# Side-chain changes in a minibinder against a bacterial response regulatory domain

The starting design is a helical minibinder of 79 residues that rests its second and third helices on the target, a bacterial protein containing a response regulatory domain. All structures and effects on binding come from computational prediction, and none has been measured.

Target sequence: MTASDTNRVRQSVVLLIAESPAASRELGEAIEALGCMCHAVHDLAQAENILTHYAPDCVVMNYATPDGHGAELIGLLRRRMMHKRTPIVLITGEITEVELERAIMHGIYAYLAKPFRVEELQRLVGAAIADYHTARLRKP

Starting design: MKEELIKKLIKLYKELSKLYKELISSGNKNGFIDYYKERLELYKEILKDFKKGNSSESKAKRYIIQMKVMILFAEFQLQ

A model of the two together, with the target as the first chain:
Amino acid sequence: MTASDTNRVRQSVVLLIAESPAASRELGEAIEALGCMCHAVHDLAQAENILTHYAPDCVVMNYATPDGHGAELIGLLRRRMMHKRTPIVLITGEITEVELERAIMHGIYAYLAKPFRVEELQRLVGAAIADYHTARLRKP
Amino acid sequence: MKEELIKKLIKLYKELSKLYKELISSGNKNGFIDYYKERLELYKEILKDFKKGNSSESKAKRYIIQMKVMILFAEFQLQ
Repeated sequence: MTASDTNRVRQSVVLLIAESPAASRELGEAIEALGCMCHAVHDLAQAENILTHYAPDCVVMNYATPDGHGAELIGLLRRRMMHKRTPIVLITGEITEVELERAIMHGIYAYLAKPFRVEELQRLVGAAIADYHTARLRKP
Repeated sequence: MKEELIKKLIKLYKELSKLYKELISSGNKNGFIDYYKERLELYKEILKDFKKGNSSESKAKRYIIQMKVMILFAEFQLQ
């Protein structure tokens, strides 16, 4: 690959925080089909490691993580990305009004209630990335 | 099935429909609006099932929560 090829289009980076390895494969494939680089992780430590090395253009996370720290994870992600308005798309199973209100206070871009179609995830992630890039171009 | 639950569902659906119109007229164009429209069509079909008695109270309560959650998020988008 030549330098000119790498300068034409920058691949968007998505951090996926999935509830299981199976979900990681399924959702990761859907996100990669958009042309994105997807980093799939399953806990906070893994997410922190990715954020040390990459600035994602979108975070997709399941509210109910395997360790049960979904609300805490949203808050941590916002603190780690505090100078960047990286969109967070929240995948929800069962969530209460109080839990969603807390997620909204942390500034999620949108949520996607299970069950959902892969196409719904793809449209929402694509829109989140597009809005993120548009907002960065307009902001001095 | 308690008629109060069905009345609650109908009220919430009407409020969601009103908020959808406000979202469209406000110029919001994010991908959530497409998802919102798809959920409204789902809730419309589900209301038909509840009116026919084809559903349980636990299912009705679950959809009430979903609709309230969507209303909250829609109101946030309109800020």

On binder helix 3, Lys68 lies against target Glu97, Val69 against Leu100 and Tyr111, and Leu72 against Glu101 and Ile104. Binder Phe73 covers target Ile104 and the stretch from Ile108 to Tyr111. On helix 2, binder Tyr35 packs on target Leu112 and hydrogen-bonds to the Ala113 backbone. Binder Glu38 forms a salt bridge with target Arg123, close to the like charge of Glu120.

## Mutant 1

The model suggests that Y35A+K68R+V69Q leaves affinity lower than in the starting design. No reliable pose emerges, so the new contacts are unknown. Removing the ring at binder position 35 and placing a polar amide by target Leu100 and Tyr111 could each be costly, but neither is separable from the arginine facing Glu97.

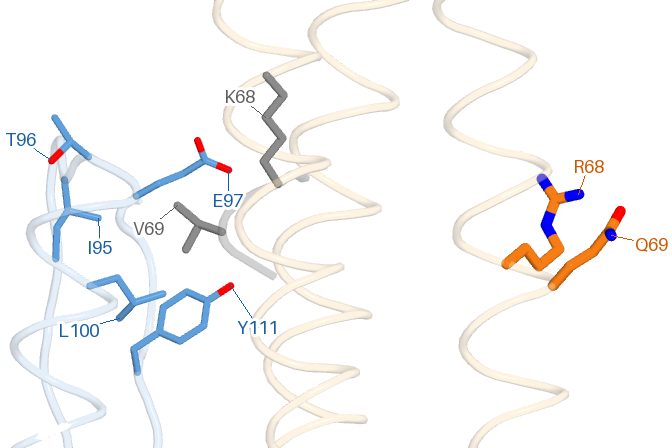
V69Q and K68R laid onto the earlier pose near target Glu97, Leu100 and Tyr111, with old side chains gray, new ones orange and target residues blue. The close-ups each come from a single predicted structure, whose polar contacts are dashed; the text follows the consensus of the predictions, so the two can differ.

## Mutant 2

For N30E+F32M+Q66R, predicted affinity worsens. The original side chains only graze the target: Asn30 at Tyr109 and Asp131, Phe32 at Ala110 and Leu124, and Gln66 at Tyr111. The mutant cannot be placed with confidence, and these light contacts do not explain why.

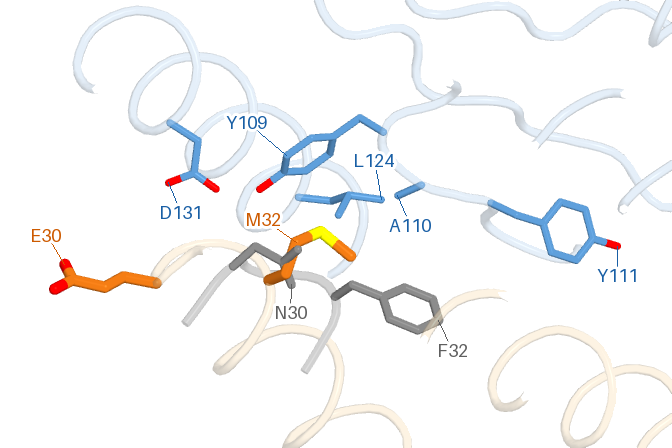
F32M and N30E near target Tyr109, Ala110, Leu124 and Asp131.

## Mutant 3

Should I65L be adopted, the target is expected to be held about equally tightly. Binder Ile65 brushes target Ile95, and leucine brushes both Ile95 and Glu97. The starting design is retained.

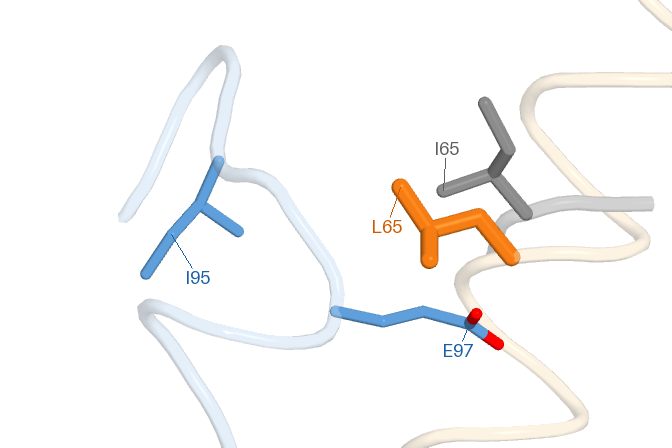
I65L beside target Ile95 and Glu97.

## Mutant 4

With V69I, predicted affinity falls. Binder Val69 sits against target Leu100 and Tyr111, and adding one methylene group leaves no dependable pose. Since the side chain remains hydrophobic, lack of room is a likely cause.

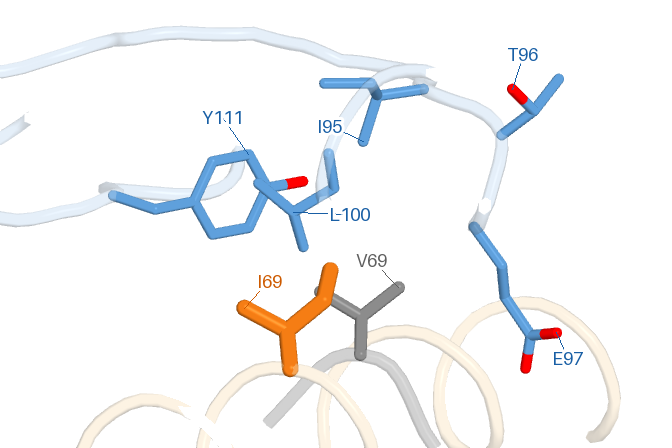
V69I near target Ile95, Leu100 and Tyr111.

## Mutant 5

The model suggests that F73I leaves affinity much higher than before. Isoleucine keeps the ring's packing on target Ile108, Ala110 and Tyr111 but gives up Ile104 and Tyr109. Elsewhere, the backbone of binder Asn30 and Gly31 gains hydrogen bonds to target Asp131, and binder Asn28 bonds to Arg138, while binder Tyr35 leaves target Leu112. The smaller side chain may let helix 2 settle more favorably. This becomes the best design so far.

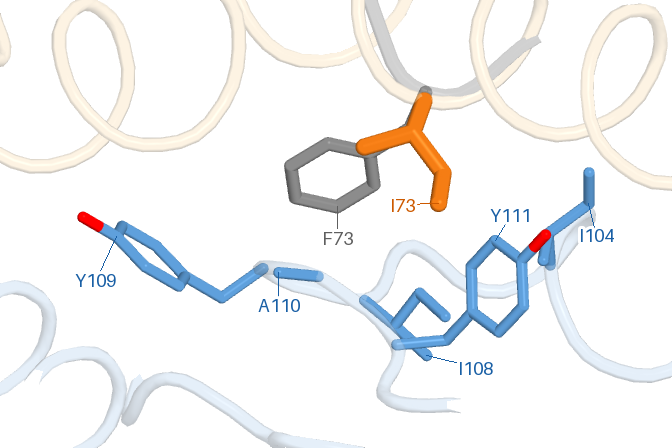
F73I near target Ile104, Ile108, Ala110 and Tyr111, with the old binder laid onto the new pose.

## Mutant 6

For G31D, predicted affinity worsens sharply, and no trustworthy pose remains. Binder Gly31 offers its backbone to target Asp131. Aspartate probably crowds this close approach and brings two negative charges together.

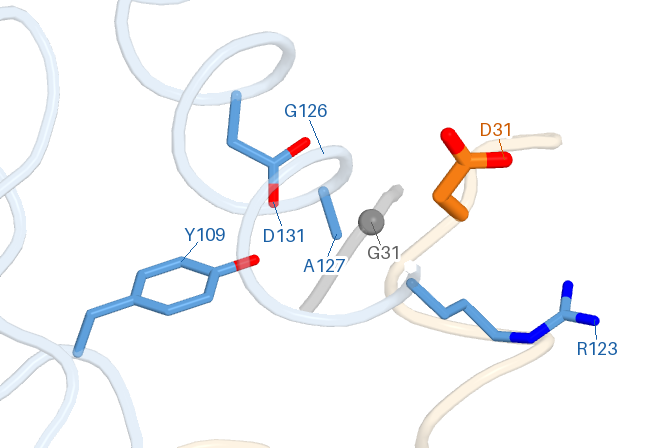
G31D near target Tyr109, Ala127 and Asp131.

## Mutant 7

Should I65L+V69A+F76L be adopted, the target is expected to be held more tightly. Binder Leu65 adds target Leu100 to its contact with Glu97, while Ala69 keeps Leu100 and Tyr111 but releases Ile104. Binder Leu76 packs on target Ile104 and Met105, whereas phenylalanine lay on Gly107.

Binder Leu72 and Ile73 gain packing on target Glu101 and Ile104, respectively, although Met70 loses target Tyr111 and Gln77 loses a bond to the Ile108 backbone. Smaller side chains may seat helix 3 better, but no single change can be credited. All three are carried forward.

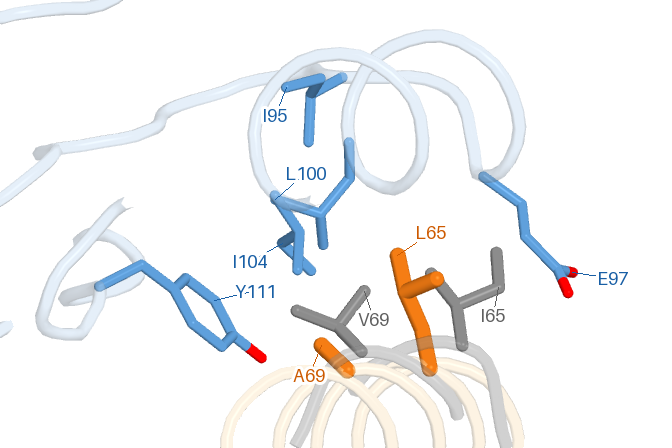
V69A and I65L against target Glu97, Leu100 and Tyr111.

## Mutant 8

With N28W+G31D+L72M, predicted affinity falls. Binder Trp28 loses asparagine's light touch on target Arg138, and Met72 reaches Ile104 as well as Glu101. The pose shifts, with binder Asp31 lying on target Ala127. The backbone bonds from binder residues 30 to 32 to target Asp131 and Tyr109 are lost. Given mutant 6, G31D is the likeliest cause.

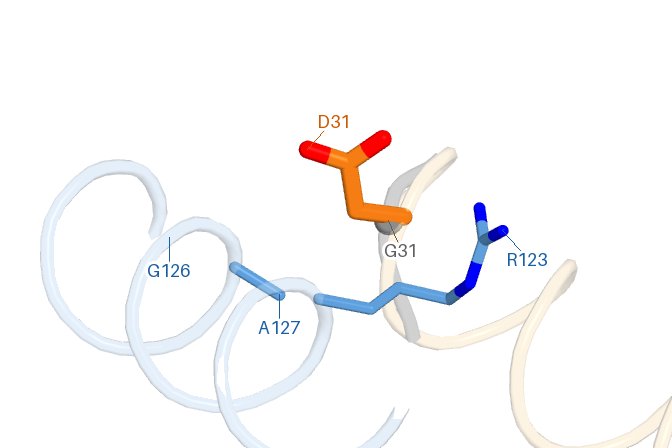
G31D near target Arg123 and Ala127, with the old binder laid onto the new pose.

## Mutant 9

The model suggests that A69K+L76F leaves affinity far lower than before. Binder Lys69 retains target Leu100 and Tyr111, adds Ile95 and bonds to its backbone, while Phe76 keeps Ile104 but loses Met105. Binder Leu65 comes off target Glu97 and Leu100, and binder Gln66 comes off Tyr111. The long, charged lysine may wedge its neighbors away, though it is not tested alone.

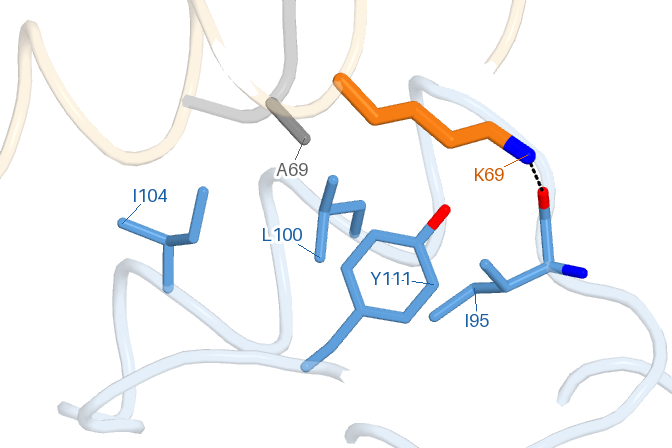
A69K among target Ile95, Leu100 and Tyr111.

## Mutant 10

For L72F+L76Q, predicted affinity worsens. Binder Phe72 extends from target Glu101 to Ile104 and Met105, while Gln76 trades Met105 for a bond to the Ile104 backbone. Binder Lys68 gains packing on target Glu97, but binder Asn30 and Gln77 lose their bonds to target Asp131 and Tyr109, respectively. A bulky ring or a polar amide may fit this greasy patch less well than leucine.

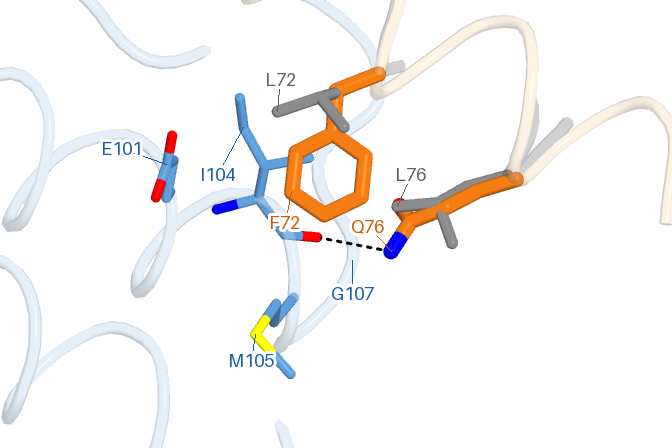
L72F and L76Q against target Glu101, Ile104 and Met105.

## Mutant 11

Should N28Y be adopted, the target is expected to be held about as tightly as before. Asn28, in a binder loop, only skims target Arg138, and tyrosine finds no lasting partner. The backbone bond from binder Asn30 to target Asp131 disappears without evident cost. The change is not kept.

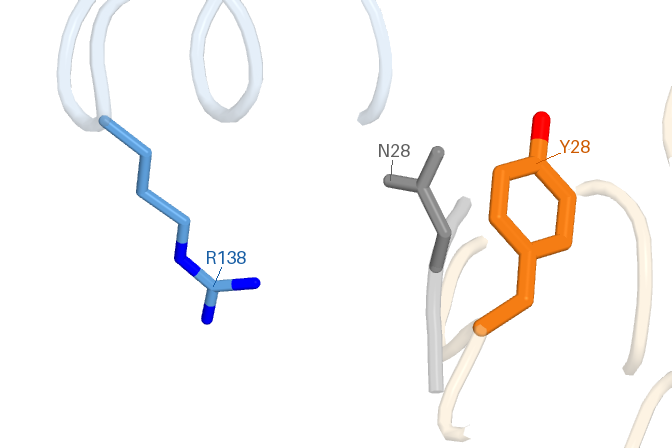
N28Y near target Arg138.

## Mutant 12

With K29L+Y35L, predicted affinity stays about where it was. Binder Leu29 packs on target Asp131, which lysine only grazed. Binder Tyr35 had covered target Ala110 and Leu124 and bonded to the Tyr111 backbone, whereas leucine contacts Tyr109, Arg123, Leu124 and Ala127. Hydrophobic packing appears able to stand in for that bond. Neither change is kept.

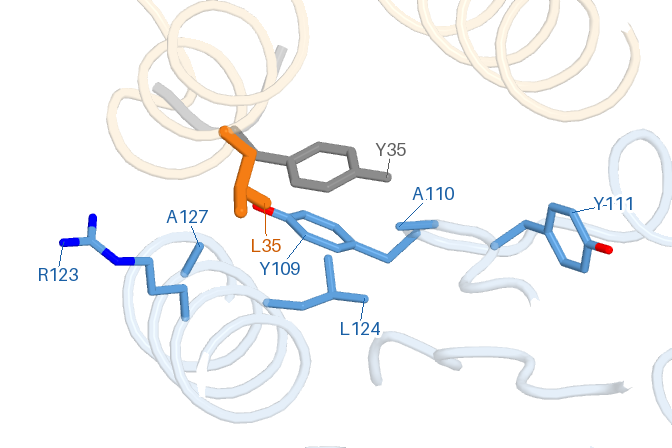
Y35L among target Tyr109, Arg123, Leu124 and Ala127.

## Mutant 13

The model suggests that E38Q+L72Y leaves affinity lower than before. At binder position 38, the salt bridge to target Arg123 becomes a neutral hydrogen bond, and Tyr72 adds target Ile104 to Glu101. Either the lost charge pair or the larger ring could be responsible.

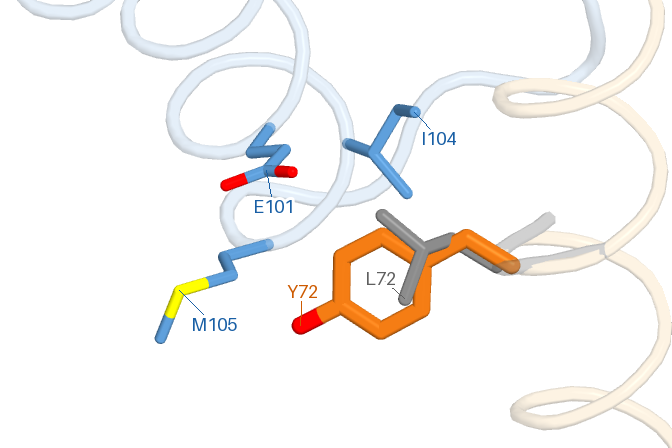
L72Y against target Glu101, Ile104 and Met105.

## Mutant 14

For S17A+S26K+R39K, predicted affinity is roughly maintained. Binder positions 17 and 26, on helix 1, make no sustained contact with the target before or after. Lysine at 39 preserves arginine's salt bridge to target Glu120, suggesting that either positive residue serves. The best design so far is unchanged.

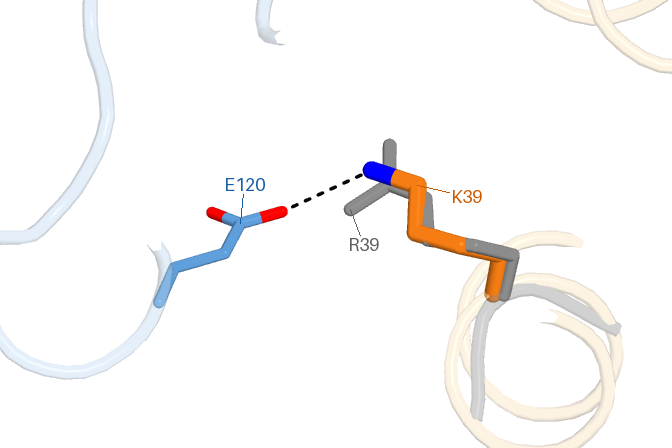
R39K facing target Glu120.

## Mutant 15

Should K29A+N30E+D34I be adopted, the expected hold on the target is about the same. Binder Ala29 grazes target Asp131 as lysine did, and position 34 stays clear of the target. Binder Glu30 keeps the bond to Asp131, plausibly because the backbone makes it. These changes are not carried forward.

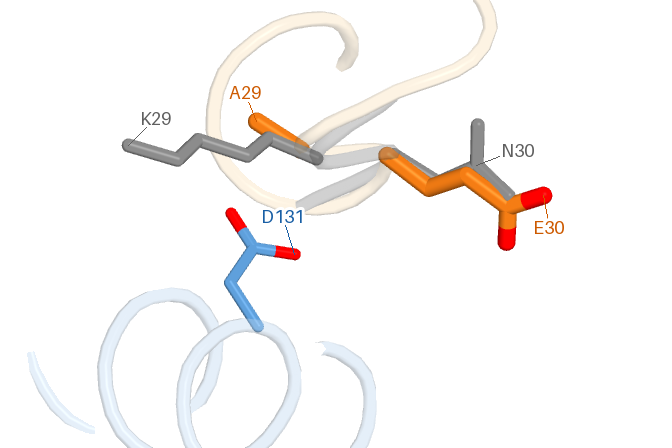
N30E and K29A beside target Asp131.

## Mutant 16

With S26K+Y35F, predicted affinity rises. Binder Phe35 keeps the packing on target Ala110 and Leu124 without tyrosine's bond to the Tyr111 backbone, and binder Gln77 loses its bond to target Tyr109. Position 26 remains out of contact, and S26K was part of the neutral mutant 14, so Y35F is the likelier contributor. The site may prefer a wholly nonpolar ring, although the contacts alone show no gain. Both changes enter the best design so far.

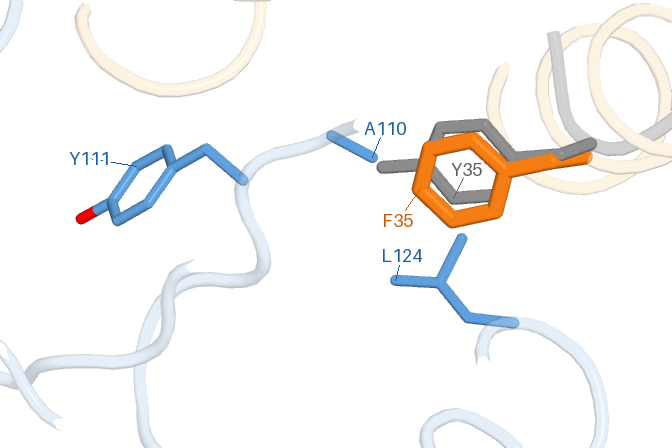
Y35F against target Ala110, Tyr111 and Leu124.

## Mutant 17

The model suggests that K29A+G31D leaves affinity much lower than before. The pose shifts, with binder Asp31 moving from target Asp131 to Arg123. Binder Ala29 packs on target Ala127 and bonds through its backbone to Asp131, where lysine had packed, and binder Phe35 gains target Leu112. These apparently cannot replace the lost backbone bonds of binder residues 30 to 32.

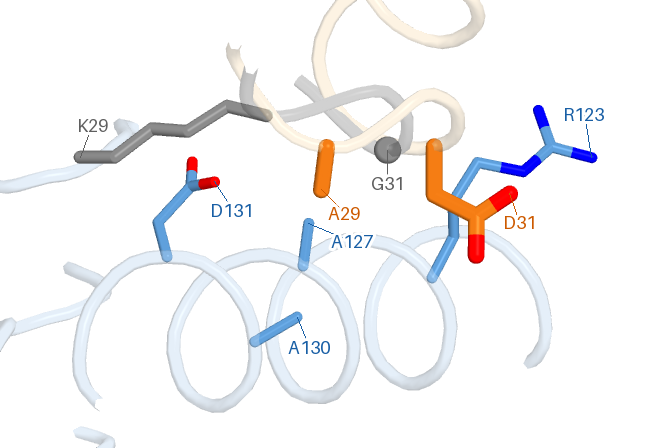
G31D and K29A near target Arg123, Ala127 and Asp131, with the old binder laid onto the new pose.

## Mutant 18

For G31D alone, predicted affinity worsens greatly. Binder Asp31 rests on target Ala127, and the backbone bonds from binder residues 30 to 32 to target Asp131 and Tyr109 again disappear. This one change is thus enough to disrupt them.

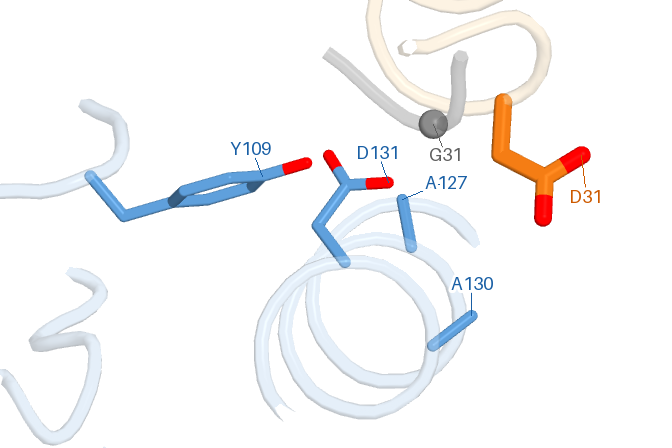
G31D near target Tyr109, Ala127 and Asp131.

## What the target favors

The best design overall is mutant 16, which carries S26K+Y35F+I65L+V69A+F73I+F76L. Its interface is modelled with confidence, and its predicted affinity is far above that of the starting design.

Final design: MKEELIKKLIKLYKELSKLYKELISKGNKNGFIDFYKERLELYKEILKDFKKGNSSESKAKRYILQMKAMILIAELQLQ

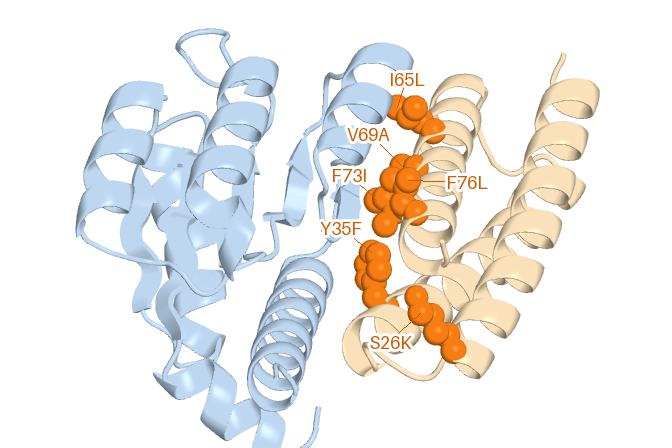
The final complex, with the target pale blue, the binder pale orange and the side chains that differ from the start as orange spheres.

On binder helix 3, the predictions favor aliphatic side chains of modest size. Ile73, against target Ile104, Ile108 and Ala110, is the clearest single gain. Ala69 fits against target Leu100 and Tyr111, and every mutant with a residue larger than valine there fares worse. Leucines at 65, 72 and 76 cover the target helix from Glu97 to Met105. Methionine or an aromatic ring at 72 looks unfavorable, though each is tested only with other changes. Binder Gln66 adds bonds to the backbone of target Tyr111 and Ala113.

On helix 2, the predictions favor glycine at 31, where the backbone of residues 30 to 32 meets target Asp131 and Tyr109, and a hydrophobic residue such as phenylalanine at 35, over target Ala110 and Leu124. Binder Glu38, Arg39 and Lys68 complement the charges of target Arg123, Glu120 and Glu97, respectively, while binder positions 28 and 29 appear tolerant. The choices most consistently disfavored are aspartate at 31 and added bulk at 69.